A leucine on a surface loop of cysteine dioxygenase from Thermoleophilia marks this binding site, with aspartates, arginines and a hydrophobic patch nearby. The enzyme is the target, and the binder is a 66-residue helical miniprotein. All structures and binding effects described here are computed predictions, not experimental findings.

Target sequence: MIDPLALARELAAEPGVWRAHVHHDPEQRTFELLRDDDEVTAWVICWMDDHDTGFHDHDVPSGAVAVVQGHVVEERLRLNGTPSERVAGPGDTFGFGPDDIHRVRHAGGPPAVTIHVYSPPLRRQGAYLVEPDGTLRRFVLSETEELRPLST

Starting binder: MKTEDEKFVERIVEIGILLLDDQDNPELRAEQAQLFAKATEEQREQVRAQKLEFLRKNGLGDEYIR

Predicted complex (target, then binder):
């Protein structure tokens, strides 16, 4: 249907689409809705300092992130070692499938701005954390709750 | 003997596990997308439960997921 990676690149290439939505807040990531229709949701997310999503999934959709300013780090779990990390900066885009678990955090330095695209529309997310008794749990959150750090 | 439903769910879980160490495999990504498009909400819940159990058994959560 809609390819989130292609759409994220397209939106990123048009500053007039996203620049007016850029707003930084040292207390938390900000996010602004770019598009919400039957096929996609898309957001502008702004990062600074130690902003961090924690590990999460997106429930139903596939998605993509395009970086338009600054740098972020994406972490993914691996069976054979510590989580993989990739640093993404302006012009970079990365995708993820349904049920993928990843973490995105500000890479330090200048504030970052990313465009996030989901198809079908993002409505729920799964946040992962370890409870005090050591049990790994998944919690269902709304699309706005997933954009807040869980472990910071 | 496994039902067709159980086989369907298990394949989705298997793809997710295979992608952990082969994140950009285009064939696995395409199959993942096709299977998830067919999955019911109940099947997605089963996938999530089985994947969570896999993570627990392999210690992937206790040091890296906070």
């Amino acid at each position: 249907m809609i390819d989130p990676l292609a759409l994220a690149r397209e939106l990123a290439a048009e500053p007039g689409v996203w620049r007016a939505h850029v707003h930084h807040d040292p207390e938390q990531r900000t996010f602004e809705l770019l598009r919400d229709d039957d096929e996609v949701t898309a957001w502008v997310i702004c990062w600074m300092d130690d902003h961090d999503t924690g590990f999460h999934d997106h429930d139903v959709p596939s998605g993509a992130v395009a970086v338009v300013q600054g740098h972020v780090v994406e972490e993914r779990l691996r069976l054979n070692g510590t989580p993989s990390e990739r640093v993404a900066g302006p012009g970079d885009t990365f995708g993820f499938g349904p049920d993928d678990i990843h973490r995105v955090r500000h890479a330090g330095g200048p504030p970052a701005v990313t465009i996030h695209v989901y198809s079908p529309p993002l409505r729920r997310q799964g946040a992962y954390l370890v409870e005090p008794d050591g049990t790994l749990r998944r919690f269902v959150l709304s699309e706005t709750e997933e954009l807040r750090p869980l472990s910071t | 003997m496994k039902t067709e439903d159980e086989k369907f769910v298990e394949r989705i879980v298997e793809i997710g596990i295979l992608l952990l160490d082969d994140q950009d495999n285009p064939e696995l990504r395409a199959e993942q997308a096709q299977l998830f498009a067919k999955a019911t909400e109940e099947q997605r819940e089963q996938v999530r439960a089985q994947k969570l159990e896999f993570l627990r058994k392999n210690g992937l959560g206790d040091e890296y997921i906070r």

Each candidate is compared with the baseline, the best design so far.

## Candidate 1

What does R48W do in the binder's third helix?

It is predicted to be harmful. Arg48 forms a salt bridge with target Asp59, though it lies near target Arg124 and Arg138. Trp48 hydrogen-bonds to Asp59 and rests against target Asp57, Asp99 and Arg138. These contacts apparently fail to offset the lost salt bridge or the added bulk.

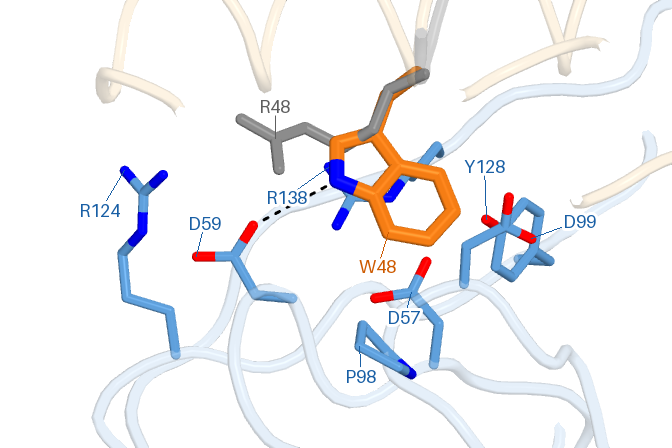
R48W, with the old side chain in gray, the new in orange, and target residues including Asp57, Asp59 and Arg138 in blue. Throughout, dashed lines are the polar contacts of just the one model drawn; a bond that most other predictions lack is treated as absent in the text.

## Candidate 2

Does exchanging arginines for lysines in helix 3, R44K+R48K, matter?

The pair is predicted to be harmless but brings no gain. Lys48 bridges to target Asp99 instead of Asp59, while Lys44 only grazes target Val60. Preserving both charges may explain the tie.

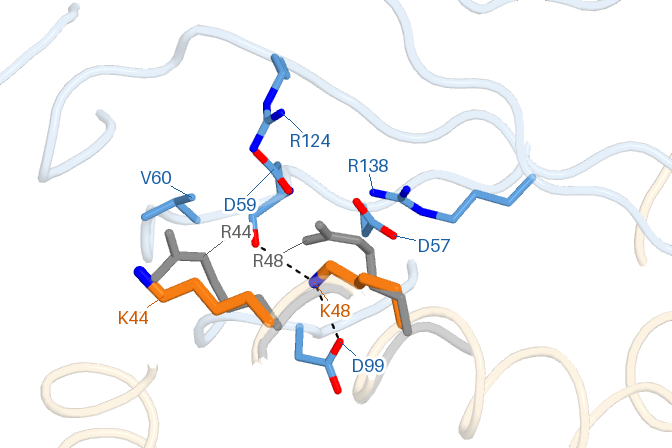
R44K+R48K beside target Asp59, Val60 and Asp99.

## Candidate 3

What follows from L60I in the binder's C-terminal loop?

No real change is predicted, and the baseline stays. Either isomer lies against target Leu79, so this hydrophobic contact seems to tolerate different branching.

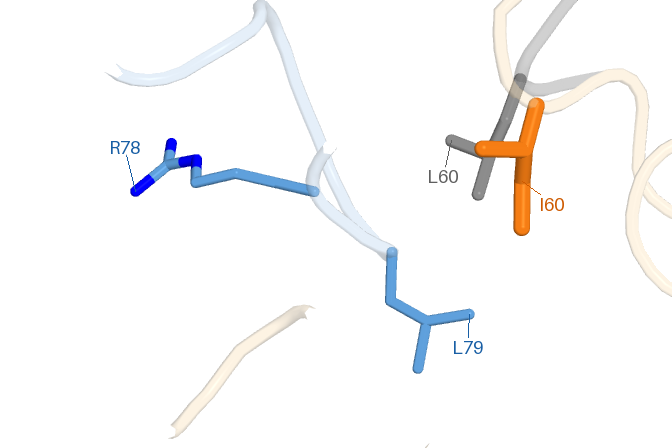
L60I near target Arg78 and Leu79.

## Candidate 4

How does R48F fare in helix 3?

It is predicted to stabilize the complex and becomes the baseline. Phe48 sits against target Asp57, Asp59, Asp99 and Arg138, and binder Gln32 gains a hydrogen bond to Asp99. The ring plausibly supplies packing while removing repulsion from the target's arginines. Tryptophan also removes that charge and meets the same residues, so the smaller ring probably fits better.

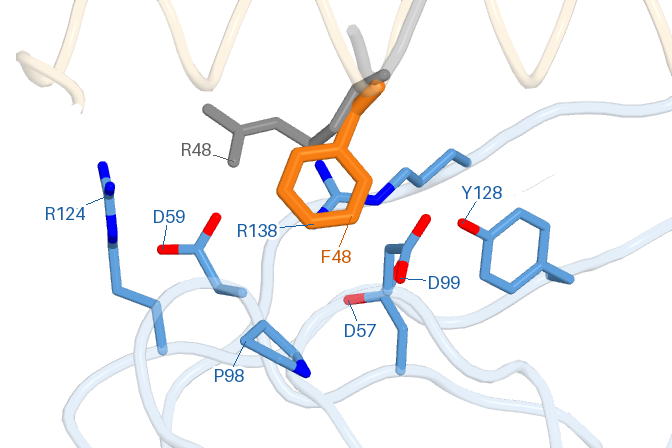
R48F among target Asp57, Asp59, Asp99 and Arg138.

## Candidate 5

What happens with L52F+N58L, both in helix 3?

The result is a predicted loss. Leu52 contacts target Tyr128, Leu136 and Arg137, whereas Phe52 trades Tyr128 for Arg138. Leu58 merely brushes target Leu79. Either a poorly fitting ring or a largely exposed leucine could be responsible.

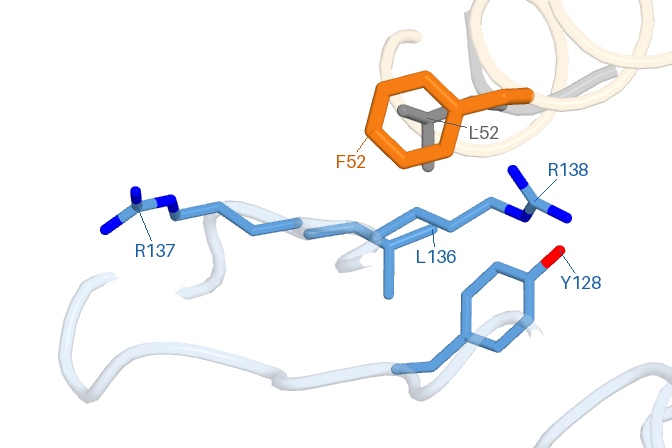
L52F with target Tyr128, Leu136, Arg137 and Arg138.

## Candidate 6

How does the complex respond to R44I+L55F in the same helix?

The predicted effect is neutral. Binder Phe55 keeps the leucine's contact with target Leu136 and adds Ile101. Ile44 removes a positive charge near target Arg124 but scarcely reaches target Val60. Gains and losses may cancel, and neither substitution is kept.

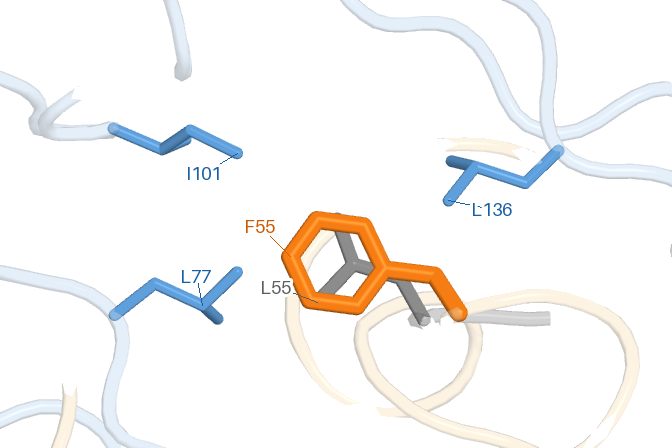
L55F near target Leu77, Ile101 and Leu136.

## Candidate 7

What do the loop substitutions Q23L+L60V bring?

They are expected neither to help nor to hurt. Leu23 retains target Arg76 and adds Arg78, while binder Val60 retains target Leu79 and adds Leu77. The extra contacts yield no clear advantage, so the baseline stands.

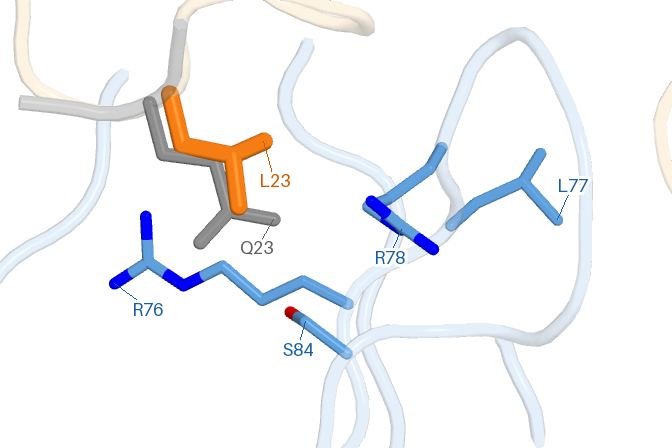
Q23L beside target Arg76, Arg78 and Ser84.

## Candidate 8

What is the effect of R44W+L55K in helix 3?

The pair is predicted to destabilize the complex severely. In the baseline, Arg44 leans on target Val60 and Leu55 on target Leu136. The candidate cannot be placed reliably, leaving its contacts unknown. Burying a charged lysine against leucine is a plausible cost, but the bulky tryptophan may contribute.

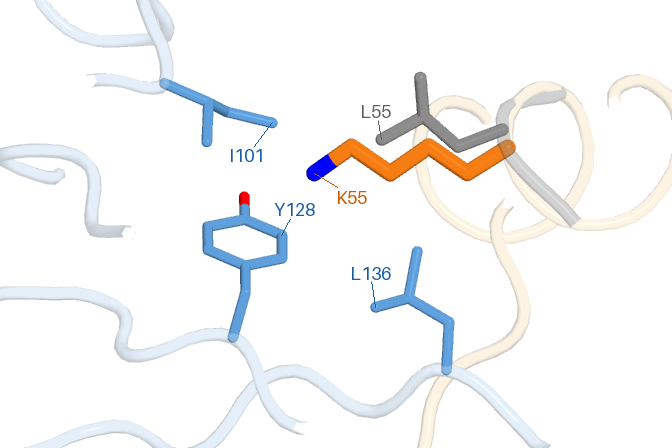
L55K, laid onto the earlier design's pose, near target Ile101, Tyr128 and Leu136.

## Candidate 9

Where does Q32Y+Y64F, in helix 2 and the C-terminal loop, leave the design?

Predicted binding stays about level, and the pair is not retained. Tyr32 replaces a hydrogen bond to target Asp99 with packing against Pro98 and Asp99. Lacking a hydroxyl, Phe64 moves from target Thr82 and Pro83 into the target's hydrophobic patch around Phe55, Leu77 and Tyr128. The contacts do not explain why this earns nothing.

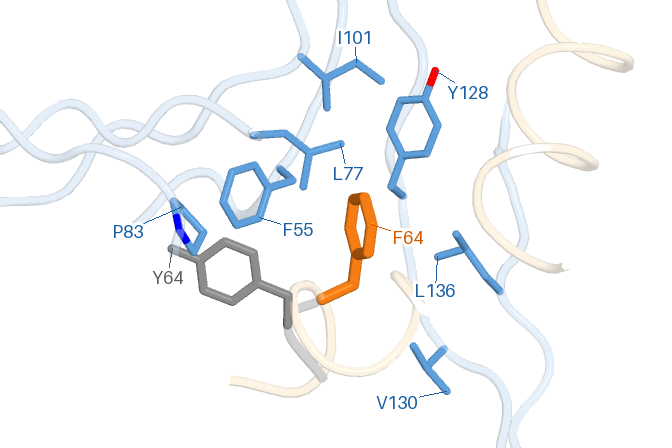
Y64F with target Phe55, Leu77, Pro83 and Tyr128.

## Candidate 10

What comes of L60I+D62Q in the C-terminal loop?

This is a predicted gain, and both substitutions join the baseline. Ile60 shifts from target Leu79 to Leu77. Where Asp62 hardly meets the target, Gln62 hydrogen-bonds to the backbone of target Gly134. Binder Leu20 also gains a backbone hydrogen bond with Leu79. Since L60I alone is neutral on an earlier baseline, the benefit may come from Gln62 or from the combination.

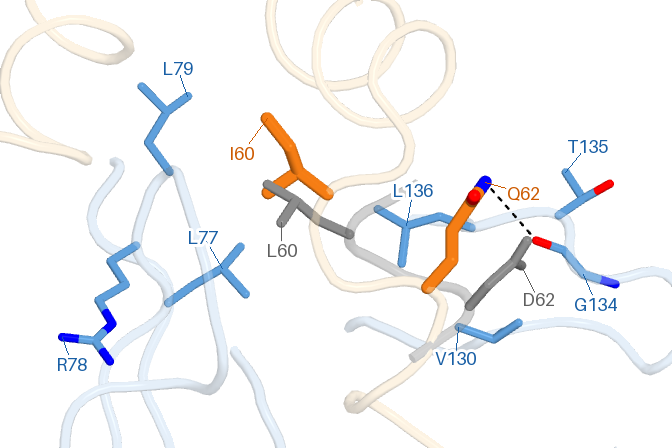
L60I+D62Q near target Leu77, Leu79 and Gly134.

## Candidate 11

How does F54L+Q62L, in helix 3 and the following loop, compare?

It is expected to hurt. Phe54 reaches target Leu79, but the smaller Leu54 has no lasting contact. Leu62 touches target Leu136 and gives up the Gly134 hydrogen bond, and binder Leu20 loses its backbone bond to Leu79. A looser hold around Leu79 may matter, though neither substitution is tested alone.

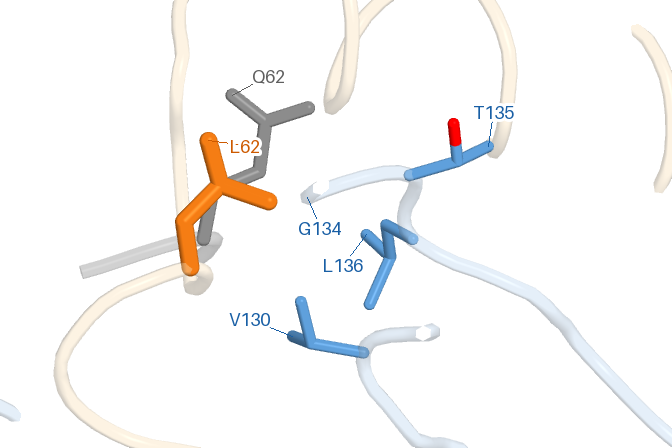
Q62L beside target Gly134 and Leu136.

## Candidate 12

What do methionines in helices 2 and 3, Q32M+F48M, do?

They produce a large predicted loss. Met32 still touches target Asp99 but lacks glutamine's hydrogen bond. Met48 keeps only target Arg138, leaving the aspartates that Phe48 covers. A flexible chain may be a poor replacement for the flat ring, although the lost bond could share the blame.

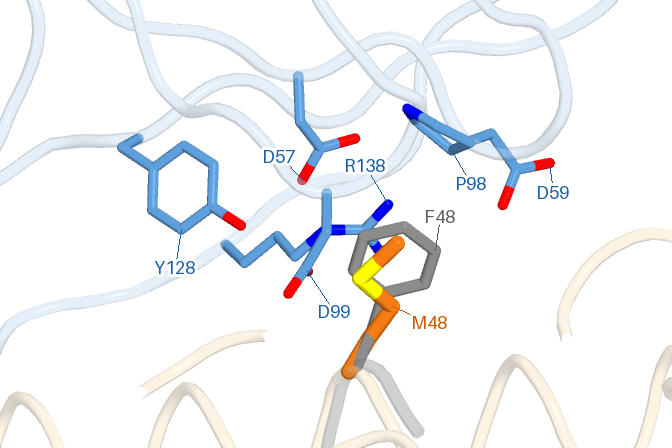
F48M among target Asp57, Asp59, Asp99 and Arg138.

## Candidate 13

And the aromatic exchanges F36Y+F48W in those helices?

These are predicted to be very harmful. Tyr36 preserves packing against target Pro98 and Asp99 and adds a hydrogen bond to Asp99, while Trp48 gains one to target Asp59. Such bonds may not repay the cost of displacing water from aspartates. Candidate 1 casts suspicion on tryptophan without clearing Tyr36.

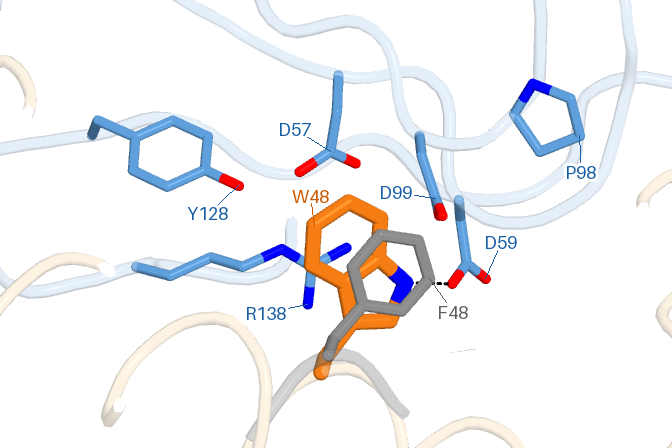
F48W with target Asp57, Asp59, Asp99 and Arg138.

## Candidate 14

How does R56W+I65Y, in helix 3 and the C-terminal loop, turn out?

It is expected to hurt badly. Trp56 lies along target Gly134, Thr135 and Leu136 but loses arginine's hydrogen bond to the Leu136 backbone. Tyr65 keeps isoleucine's partners and adds target Leu77, which binder Leu55 and Ile60 both release. The larger rings may crowd their neighbours.

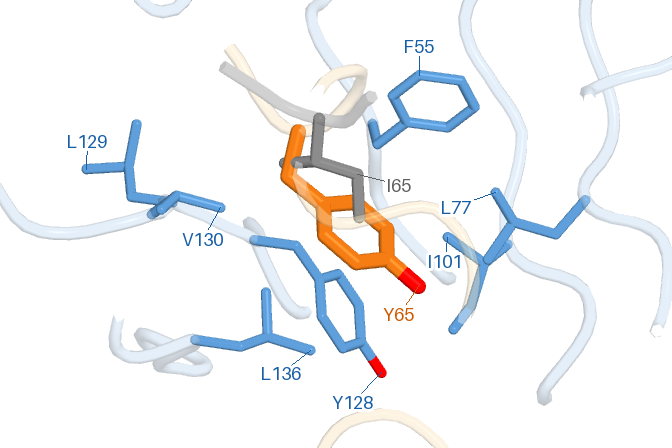
I65Y near target Phe55, Leu77, Tyr128 and Leu136.

## Candidate 15

What results from A37I+Y64T, in helix 2 and the C-terminal loop?

The pair is predicted to be helpful and is carried forward. Ala37 has no stable partner, whereas Ile37 reaches target Met1 and Pro120. Thr64 keeps target Pro83, exchanges Thr82 for Phe55 and Leu77, and hydrogen-bonds to the Gly81 backbone. Binder Arg44 also gains a salt bridge with target Asp59, while Gln62 loses its hydrogen bond. Wider hydrophobic coverage, a closer-fitting loop or both could explain the gain.

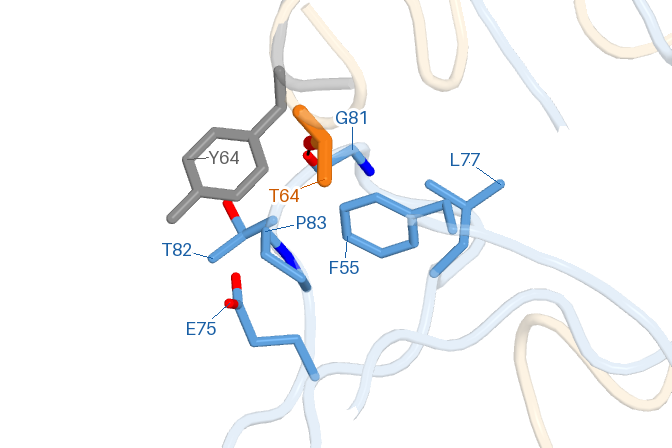
Y64T beside target Phe55, Leu77, Gly81 and Pro83.

## Candidate 16

What does F36V change in helix 2?

It is predicted to destabilize the complex. Val36 keeps target Pro98 but exchanges Asp99 for target Val60. Asp99 also loses its hydrogen bond with binder Gln32 and its packing with binder Lys51, suggesting that the phenyl ring supports this whole cluster.

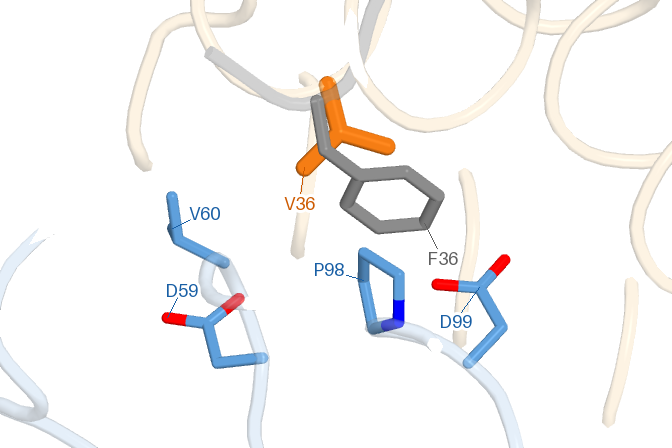
F36V near target Val60, Pro98 and Asp99.

## Candidate 17

What is the outcome of D21T+R29D in helices 1 and 2?

A large loss is predicted. Thr21 touches target Leu79 as Asp21 does. Arg29 forms a salt bridge with target Asp100, despite nearby target Arg76, but Asp29 makes no lasting contact. Charge reversal is the likelier cause, although it is not isolated.

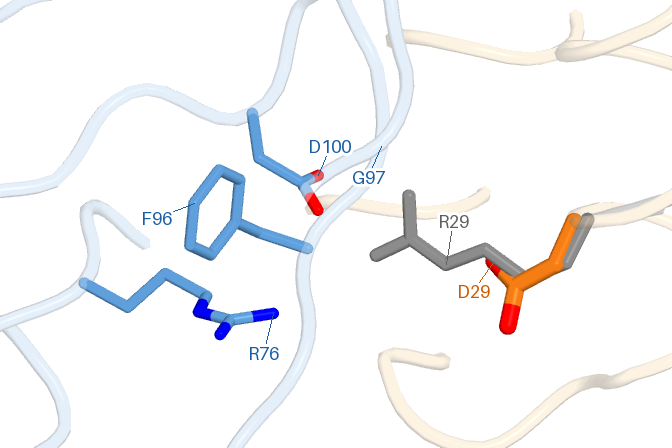
R29D with target Arg76 and Asp100.

## Candidate 18

How does R56E in helix 3 affect the design?

It is predicted to be harmless, without displacing the baseline. Glu56 rests against target Thr135 instead of bonding to the Leu136 backbone. That bond thus appears dispensable, and its loss alone probably does not explain candidate 14.

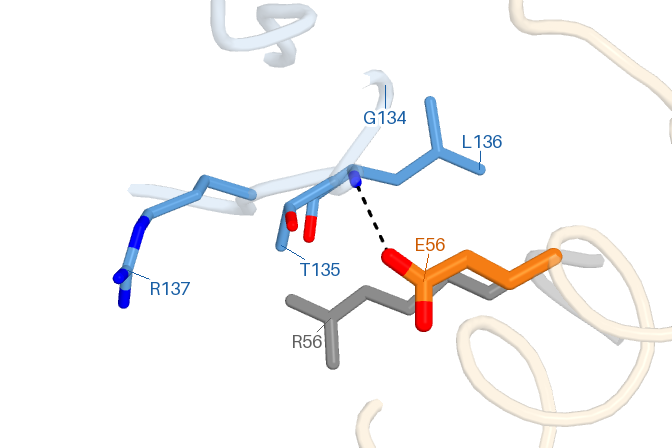
R56E beside target Thr135, Leu136 and Arg137.

## What the predictions favor

The best design is candidate 15, carrying A37I+F48 in place of Arg48 together with L60I+D62Q+Y64T, and its predicted binding is far better than that of the starting binder.

Final binder: MKTEDEKFVERIVEIGILLLDDQDNPELRAEQAQLFIKATEEQREQVFAQKLEFLRKNGIGQETIR

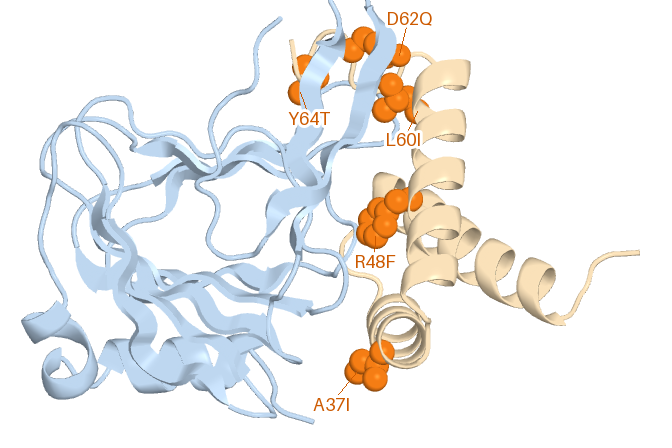
The final complex, with the target in pale blue, the binder in pale orange and side chains that differ from the start as orange spheres.

The predictions favor phenylalanine at binder position 48, between the target's aspartates and Arg138, and at position 36, against target Pro98 and Asp99. Around these rings, binder Arg29, Arg44 and Lys51 pair with target Asp100, Asp59 and Asp99, respectively.

Hydrophobic side chains carry much of the remaining modelled interface: binder Leu20, Phe54 and Ile60 surround target Leu79, while binder Leu52, Leu55 and Ile65 cover target Leu136. The binder's Ile37, Gln62 and Thr64 are favored too, though each arrives as part of a pair. Position 60 accepts several aliphatic side chains, and position 56 tolerates glutamate.

The predictions disfavor tryptophan at 48 and valine at 36. With less certainty, because the evidence comes from pairs, they also argue against methionine at 48, an acid at 29, lysine at 55, a smaller residue at 54 and bulky rings at 52, 56 or 65.